# Side-chain swaps in a minibinder against the putative toxin MJ0142

The surface covered by this binder is a mostly helical stretch of MJ0142, a putative toxin from Methanocaldococcus jannaschii. It runs from a hydrophobic patch edged with lysines, across a polar helix face, to a tyrosine and the loop beyond it.

Target sequence: MRLKIMELRYKRELEKLIEKAEKSLEASENLYNSEFYDFAVSRIYYSMFYCVKALLLTKEINPKKHSGVLKMFAKEFIKTNELDVELFEYINEAYNYRQTADYDATIEIKKEEAEYLLHKGHIFLNKTKKYLISKNILKGENDNTKS

The starting design, a two-helix minibinder of 63 residues: SELGMRFSRRMKPMYNRLIKSVKRLLKKAEDSGNKKLARGLRQRLKRLKRQKKEYLAIFLSDD

This is the structural model for those sequences.
């Protein structure tokens, strides 16, 4: 019973982070379809970033910098084998593509690269949500199927 | 460790490709006399090498 109020507020903040991850991924699809591949890649990265922030929040970890977020993700979820190392690979790929797109106008992100990362963004989000559901932090997604 | 070997098989080549790409851009910036771009690319190169080293250390270390 103690911490019940903190758990509810904590859960609400985590749900908002997942919502931001979902919205960022939706935005990336729209940008991809409009052929703005560098912008799409940026939104894909932020979708993954919000997922990782939500995961770290379950362990009461809230780094202030992007590099701290990736480092703690490696230590707390990948090194521990709680999540597969492929997810660490995906967010690092997106991170480094974002750095390239933001700071070097001579490098153009290609359709194929953006498409690859978009697919990995969907995988990342789905596996994050499945993990959080398995820990009873998110409500299960068996809404019995609305069309 | 098995996790360390999986990381090395996937992530190490990614960092090597990124480092090679940044080195190529740095050479071009130096050859063209673009000192501000060259300085930025040197910092990015240092950051990539540090990330590679730090992540390898995390995954290769005994826990």
């Amino acid at each position: 019973m103690r911490l019940k109020i903190m758990e509810l507020r904590y859960k609400r903040e985590l749900e908002k982070l997942i919502e931001k991850a979902e919205k960022s991924l939706e935005a990336s699809e729209n940008l991809y379809n409009s052929e703005f591949y560098d912008f799409a890649v940026s939104r894909i990265y932020y979708s993954m970033f919000y997922c990782v922030k939500a995961l770290l929040l379950t362990k009461e970890i809230n780094p202030k910098k992007h590099s701290g977020v990736l480092k703690m993700f490696a230590k707390e979820f990948i090194k521990t084998n709680e999540l597969d190392v492929e997810l660490f690979e995906y967010i690092n790929e997106a991170y480094n593509y974002r750095q390239t797109a933001d700071y070097d106008a001579t490098i153009e992100i290609k359709k194929e690269e953006a498409e690859y990362l978009l697919h990995k963004g969907h995988i990342f989000l789905n596996k994050t949500k499945k993990y959080l559901i398995s820990k009873n932090i998110l409500k299960g997604e068996n809404d019995n199927t609305k069309s | 460790s098995e996790l360390g070997m999986r990381f090395s098989r996937r992530m190490k080549p990614m960092y090597n490709r990124l480092i090679k790409s940044v080195k190529r851009l740095l050479k071009k910036a130096e050859d063209s006399g673009n000192k501000k771009l060259a300085r930025g690319l040197r910092q990015r190169l240092k950051r990539l090498k540090r990330q590679k080293k730090e992540y390898l250390a995390i995954f290769l270390s005994d826990d």

All structures and binding effects here are a computational model's best guesses, and none was measured. Residues numbered up to 63 are the binder's, and those from 67 upward are the target's. Each variant was made from the running best and compared with it.

## The two binder helices and the polar face

Our calculations indicated that Leu3His + Arg44Gln favored complex formation with the target. Near the start of helix 1, His3 still lay against Lys79 but gave up the leucine's contact with Val85. On helix 2, Gln44 kept the arginine's hydrogen bond to Thr100 and lost the one to the Asn96 backbone. These contacts did not explain the gain, and neither swap could be credited alone. The pair became the running best.

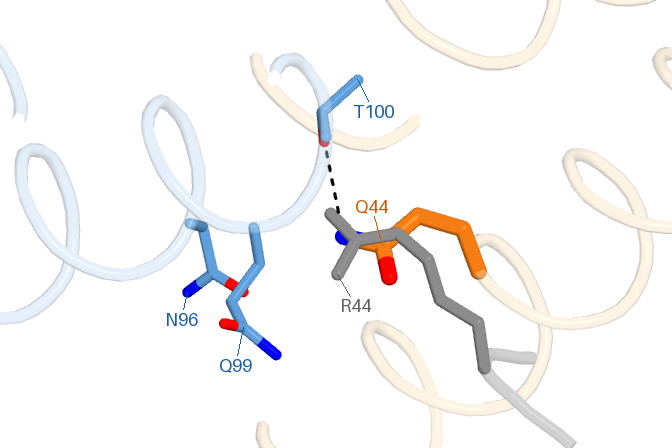
Arg44Gln near target Asn96, Gln99 and Thr100, with the old side chain in gray, the new one in orange and target residues in blue. In every panel, a dashed line is a polar contact in that particular model; the description keeps to bonds found in a majority of the models.

Upon Met11Val + Met14Phe + Tyr15Met + Arg47Glu, the complex was predicted to form far more readily. Arg47 had only grazed Gln99, whereas Glu47 hydrogen-bonded to Tyr95 and Gln99 and rested against the tyrosine. A carboxylate plausibly suited those hydroxyl and amide donors. On helix 1, Val11 kept only Phe88 from the methionine's wider footprint, Phe14 added Asn92 to its contacts with Glu89 and Glu93, and Met15 lost the tyrosine's hydrogen bond to Asn92. All four swaps were carried forward, with the credit shared.

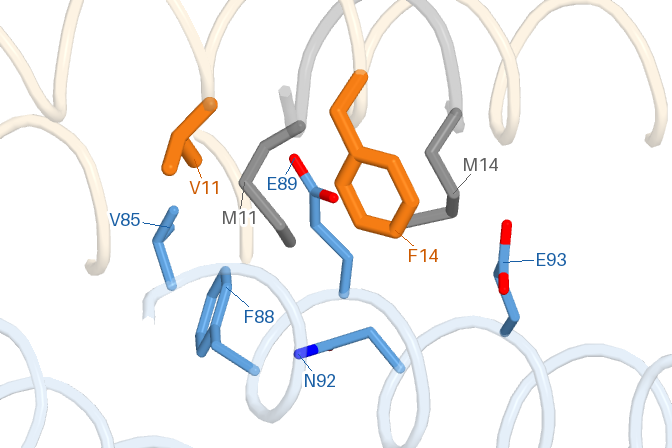
Met14Phe and Met11Val beside target Val85, Phe88, Glu89, Asn92 and Glu93.

Variant Glu47Ser + Leu48Tyr behaved in the model as a severely compromised binder. Ser47 made no lasting contact, so the glutamate's hydrogen bonds to Tyr95 and Gln99 vanished. Tyr48 reached Asn96 and bonded to it, while the distant Phe7 lost much of its packing. Serine was probably too short to span the gap, although the bulky tyrosine may also have shifted the binder. The pair was dropped.

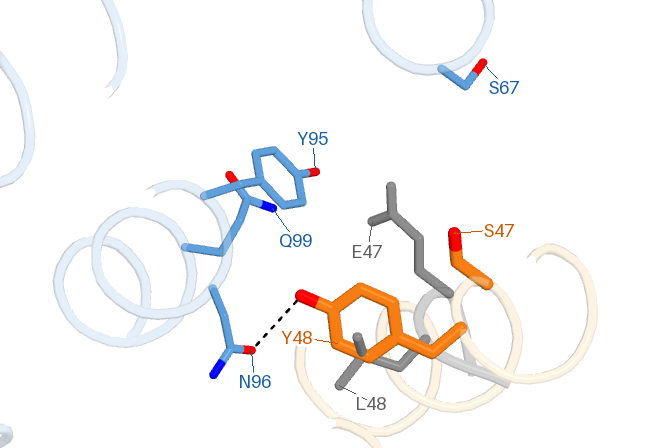
Glu47Ser and Leu48Tyr with target Ser67, Tyr95, Asn96 and Gln99.

## The hydrophobic patch and the length of helix 2

Predicted binding after Phe7Met + Phe59Val was reduced. The two phenylalanines had approached Ile78 and Lys79 from different helices, with Phe7 also covering Asn81 and Val85, and Phe59 covering Ala74. Met7 retained only Val85, and the small Val59 scarcely reached Lys79. Poorer coverage of this largely nonpolar patch was the likely cost, and neither swap was kept.

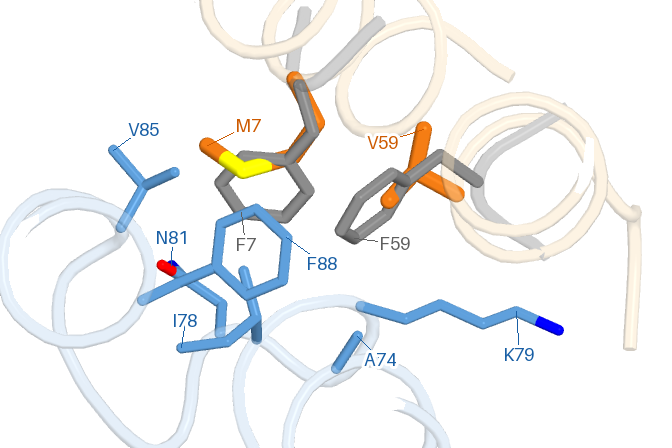
Phe7Met and Phe59Val around target Ala74, Ile78, Lys79 and Val85.

The His3Ala + Phe7Ala + Phe14Arg + Tyr55Asn combination sharply compromised predicted affinity. The binder could no longer be placed reliably, so there were no new contacts to interpret. Three aromatic side chains had gone at once, including Tyr55, which had sat against Leu70, Phe88 and Asn92 and hydrogen-bonded to Asn92. Losing so much packing surface presumably mattered, but no single swap could be blamed. The running best stood.

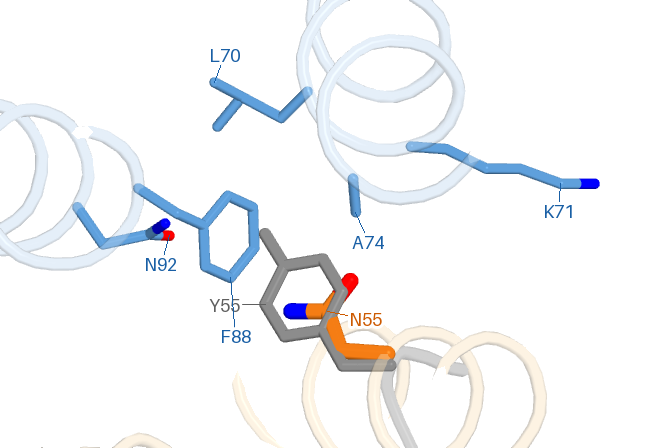
Tyr55Asn with target Leu70, Lys71, Ala74, Phe88 and Asn92.

Our calculations indicated that Gln44Asn + Glu54Trp disfavored complex formation. Asn44, one methylene shorter, held on to Thr100 and Tyr103 but no longer bonded to Asn96 or touched Gln99. Trp54 leaned on Ser67, where the glutamate had only brushed Lys71, and Glu47 lost its hold on Tyr95. The polar face may have needed glutamine's reach, though the tryptophan was not tested separately. Both were set aside.

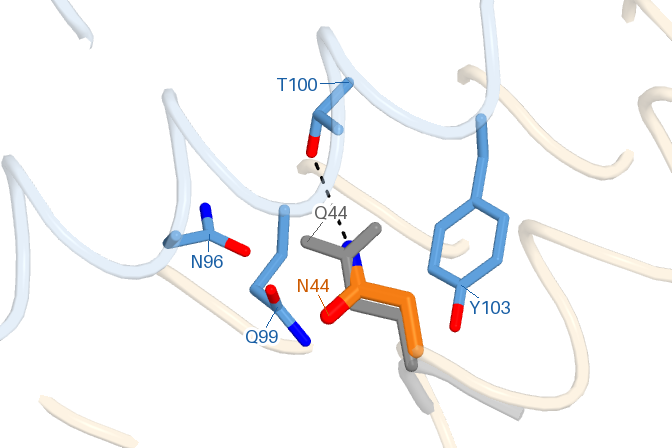
Gln44Asn facing target Asn96, Gln99, Thr100 and Tyr103.

Upon Phe7Leu + Pro13Arg + Leu37Lys + Phe59Tyr, the modelled complex formed about as readily as before. Leu7 kept the nonpolar partners Ile78 and Val85, and Tyr59 covered the same residues as the phenylalanine. Position 13 stayed out of steady contact. Lys37 exchanged packing against Ile107 for salt bridges to Asp104 and Glu108. The swaps could have been individually neutral or could have cancelled out, and the variant was not adopted.

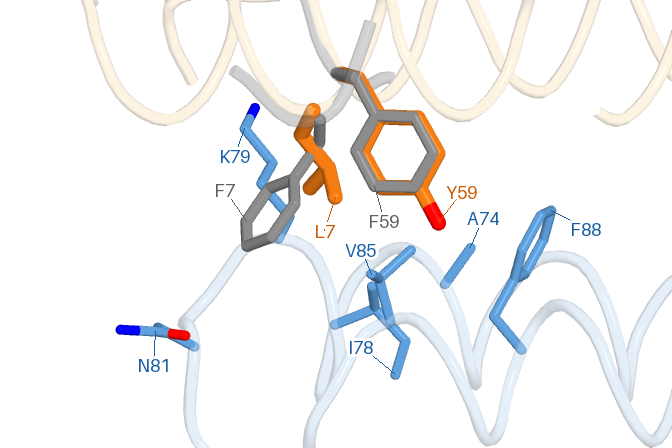
Phe59Tyr and Phe7Leu near target Ala74, Ile78, Lys79 and Val85.

Variant His3Tyr + Leu37Arg + Gly40Ile + Tyr55Ile was computed to be a much poorer binder. Several new contacts looked reasonable: Tyr3 bonded to the Lys79 backbone, Arg37 paired with Asp104, and Ile40 met Tyr103. However, Ile55 kept only Phe88, losing Leu70 and Asn92, and Phe7 came away from Ile78, Lys79 and Val85. Isoleucine lacks both tyrosine's reach and its hydroxyl, which made position 55 a plausible but unproven cause. None of these swaps was retained.

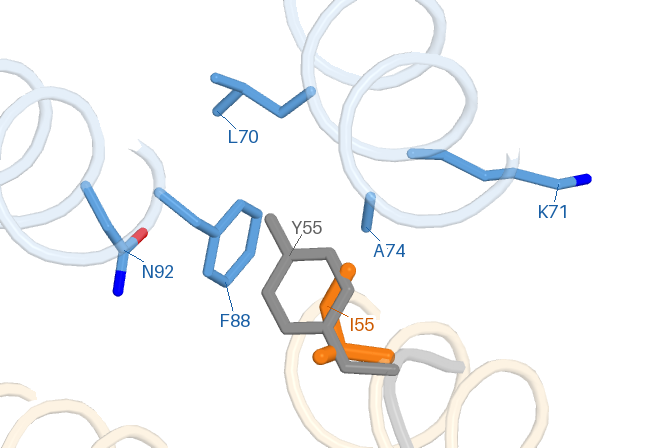
Tyr55Ile among target Leu70, Lys71, Ala74, Phe88 and Asn92.

## The contact face of helix 1

Predicted binding after Phe14Met was essentially unchanged. Methionine kept Glu89 and Asn92 and traded Glu93 for Phe88, while Phe7 lost some packing and His3 gained a backbone hydrogen bond. A flexible nonpolar chain apparently served about as well as a ring here, suggesting that the earlier large gain had not depended on Phe14. The running best kept its phenylalanine.

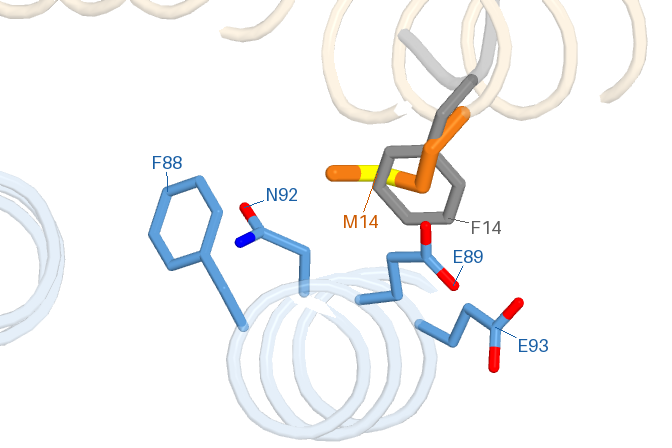
Phe14Met against target Phe88, Glu89, Asn92 and Glu93.

The Phe7Tyr swap compromised predicted affinity for the target. Phe7 had contacted Ile78, Lys79, Asn81 and Val85, but Tyr7 settled against none of them. The only chemical difference was a hydroxyl, which is costly to bury without a partner and may simply not have fitted beside Ile78 and Val85. New hydrogen bonds from His3 and Arg6 to the Lys79 backbone did not compensate, and the swap was dropped.

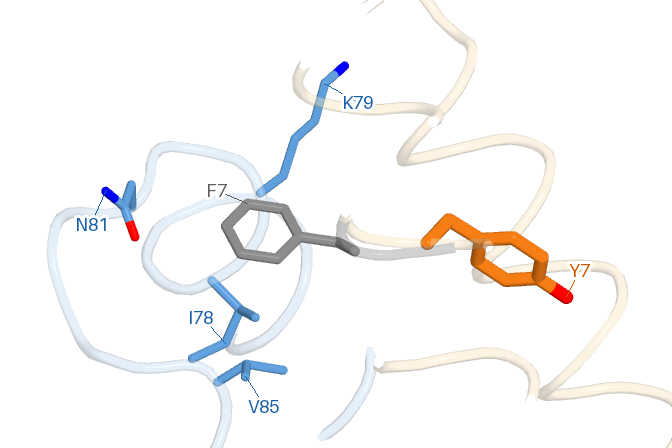
Phe7Tyr beside target Ile78, Lys79, Asn81 and Val85.

Our calculations indicated that Phe7Leu on its own favored complex formation. Leu7 touched just Ile78 and Val85, while His3 now lay against Lys79 and hydrogen-bonded to the backbone of Ile78 and Lys79. A compact aliphatic side chain may have fitted the nonpolar pair while leaving room for the histidine. This variant became the running best. The same swap had brought no net gain in a group of four, so its companions there had probably masked it.

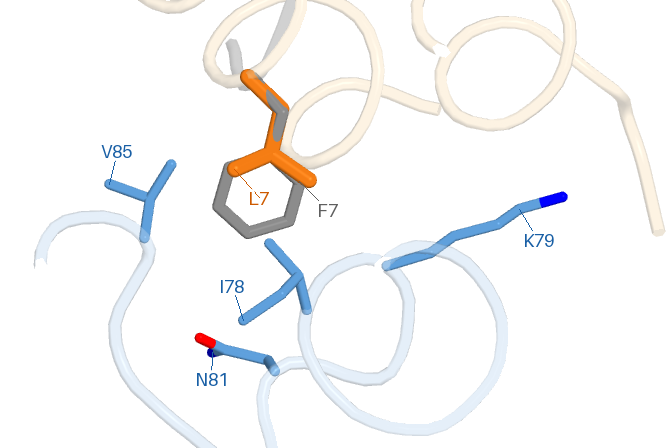
Phe7Leu beside target Ile78, Lys79, Asn81 and Val85.

## The two ends of helix 2

Upon Lys28Glu + Asn34Asp + Gln51Met + Ile58Val, the complex was predicted to form about as readily. Met51 settled on Tyr95, and Val58 touched Lys71, Ala74 and Lys75 while preserving the backbone hydrogen bond to Lys79. In the binder's loop, Asp34 replaced a hydrogen bond to Asp104 with a close approach of two negative charges. Position 28 had no regular partner either way. Added packing may have offset the repulsion, and the running best was unchanged.

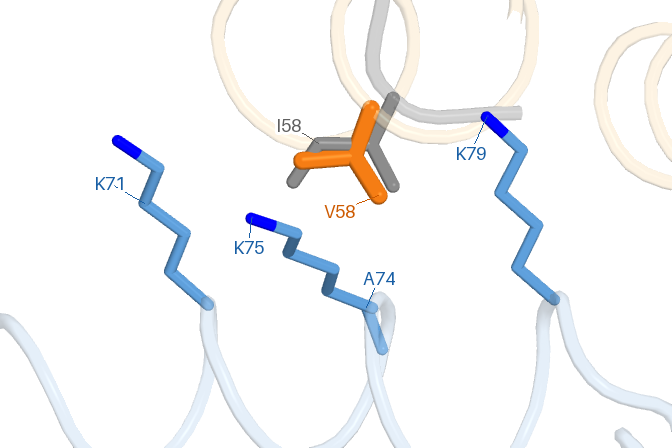
Ile58Val with target Lys71, Ala74, Lys75 and Lys79.

Variant Leu37Lys behaved in the model as a binder roughly equivalent to the running best. Leucine had rested on Tyr103, Asp104 and Ile107, whereas lysine concentrated on Asp104 and formed a salt bridge with it. Meanwhile Asn34 lost its hydrogen bond to that aspartate. This looked like an even exchange of packing for charge pairing, and Leu37 stayed.

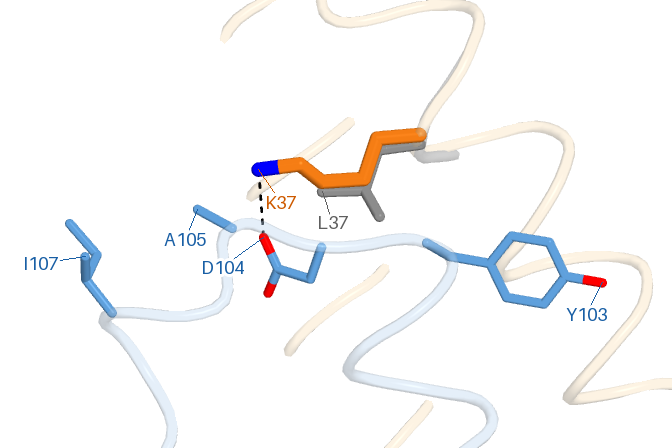
Leu37Lys near target Tyr103, Asp104, Ala105 and Ile107.

Computed binding after Ile58Tyr + Phe59Leu was greatly reduced. Tyr58 left Lys75 to pack and hydrogen-bond with Lys71. Leu59 kept Ala74, Ile78 and Lys79 but did not reach Phe88, and Leu7 lost Ile78. Together with the valine and tyrosine variants, this suggested that the patch preferred a ring at position 59, although extra bulk at 58 could also have been responsible. The pair was discarded.

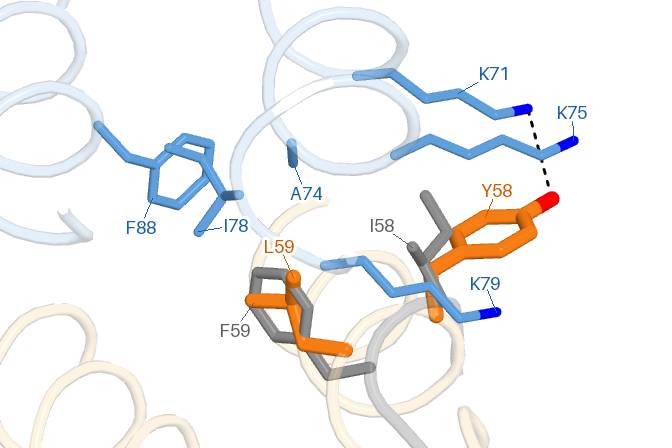
Phe59Leu and Ile58Tyr around target Lys71, Lys75, Ile78, Lys79 and Phe88.

## Around the Lys79 loop, Phe88 and Asn92

The His3Leu + Val22Ile + Lys36His + Gly40Ser combination left predicted affinity about the same. Leu3 touched Asn81 but could not make histidine's hydrogen bonds to the target backbone. Ile22 only skimmed Asn96 and Thr100, His36 found no stable partner, and Ser40 packed against Tyr103 in place of glycine's backbone hydrogen bond. These positions seemed tolerant of such changes, and the variant was not carried forward.

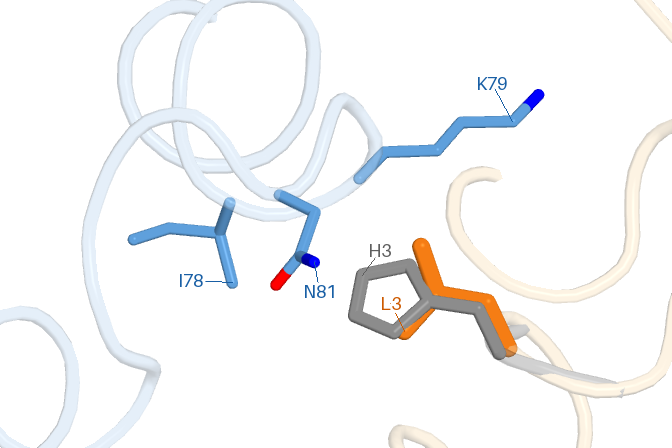
His3Leu next to target Ile78, Lys79 and Asn81.

Our calculations indicated that His3Arg was roughly neutral toward complex formation. Arginine, a good hydrogen-bond donor, reproduced the bonds to the Ile78 and Lys79 backbone and added one to Asn81. Elsewhere, packing between Glu47 and Tyr95 and between Phe59 and Phe88 was lost. An extra bond at the rim, where water competes, was perhaps worth little. His3 remained.

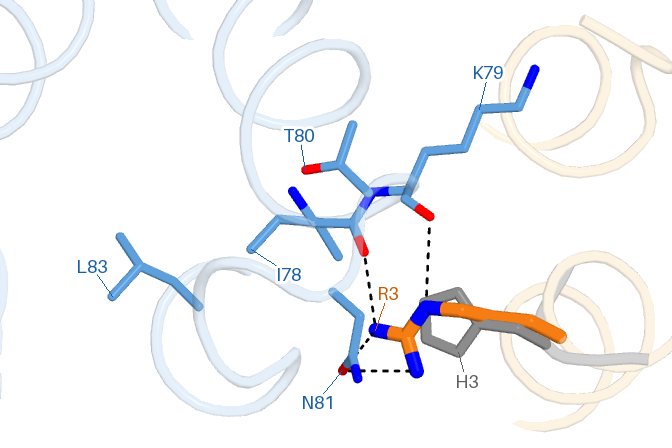
His3Arg with target Ile78, Lys79, Thr80, Asn81 and Leu83.

Upon Tyr55His, the complex was predicted to form far less readily. Tyr55 had lain against Leu70 and Phe88 while hydrogen-bonding to Asn92, and with histidine no trustworthy binding arrangement emerged. The smaller, more polar ring presumably could not supply the same packing and reach. This single swap isolated the importance of Tyr55 and agreed with the heavy losses in the variants containing Asn55 or Ile55. The tyrosine was kept.

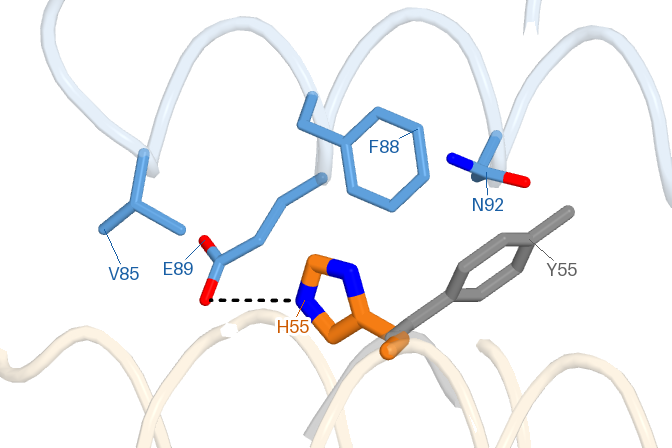
Tyr55His, with the old binder laid onto the new pose, near target Val85, Phe88, Glu89 and Asn92.

Variant His3Asn was modelled as a binder on a par with the running best. Its small amide bonded to the Lys79 backbone and to Asn81, giving up histidine's packing and its bond to Ile78. Farther off, Glu54 lost a salt bridge to Lys71. Position 3 again appeared to accept quite different side chains, and the swap was not adopted.

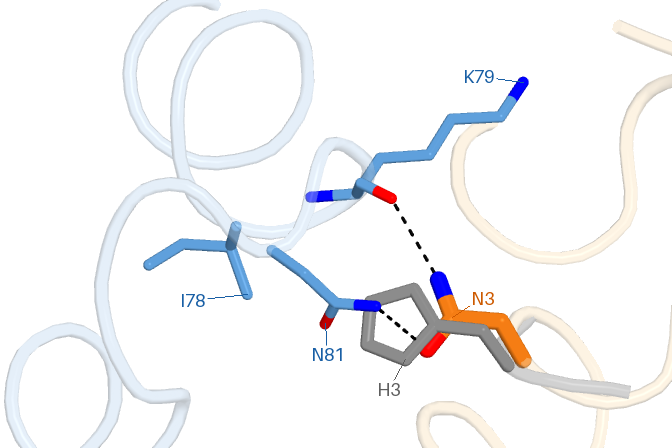
His3Asn next to target Ile78, Lys79 and Asn81.

Predicted binding after Phe14Met, this time alongside Leu7, was about unchanged. Met14 held Glu89 and Asn92 and released Glu93, which Leu18 picked up, while Arg10 lost its salt bridge to Glu86. As before, either large nonpolar side chain seemed able to lie along this part of the target helix. Phe14 stayed in place.

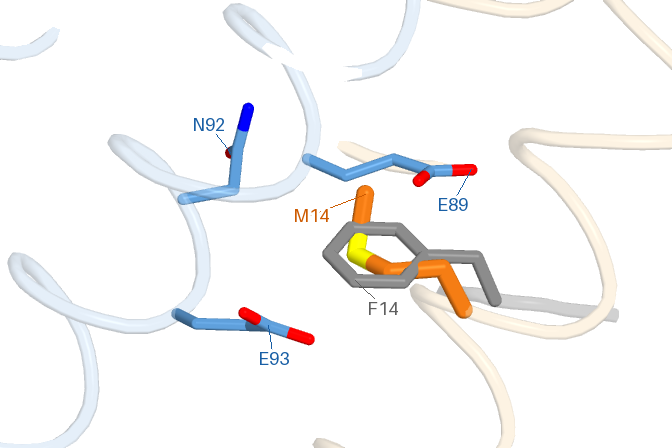
Phe14Met against target Glu89, Asn92 and Glu93.

## The whole interface

The best design overall was the Phe7Leu variant, which differed from the start by Leu3His + Phe7Leu + Met11Val + Met14Phe + Tyr15Met + Arg44Gln + Arg47Glu. It was predicted to bind far better than the starting design, and its interface was modelled with confidence.

Its sequence: SEHGMRLSRRVKPFMNRLIKSVKRLLKKAEDSGNKKLARGLRQQLKELKRQKKEYLAIFLSDD

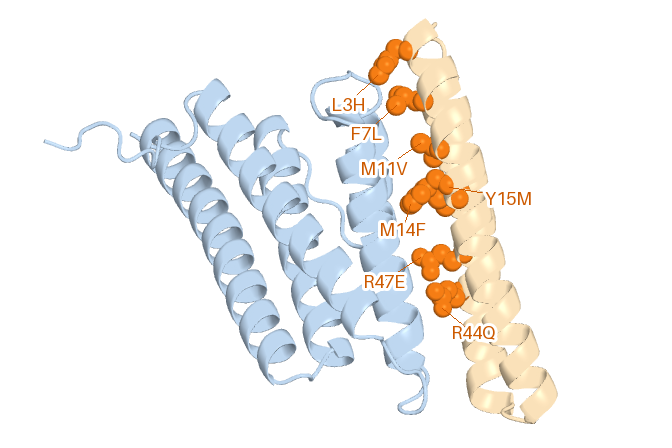
The whole final complex, with the target in pale blue, the binder in pale orange and side chains that differ from the start as orange spheres.

The predictions favored a binder that covered the target's hydrophobic patch with well-fitted side chains. The clearest evidence was for Tyr55, packed against Leu70 and Phe88 and bonded to Asn92, and for Leu7 against Ile78 and Val85, where leucine outranked phenylalanine and phenylalanine outranked tyrosine. Combined swaps also pointed, less firmly, to an aromatic ring at 59 and to polar side chains long enough to reach the target's polar face: Gln44 for Asn96 and Thr100, and Glu47 for Tyr95 and Gln99.

The models left more freedom at position 3, accepted phenylalanine or methionine at 14, and allowed leucine or lysine at 37. They argued against replacing Tyr55 with a smaller residue or putting tyrosine at 7. With the caution due to swaps tested only in groups, they also argued against shortening the side chains at 44 and 47, removing the ring at 59, or adding bulky aromatics at 48, 54 and 58.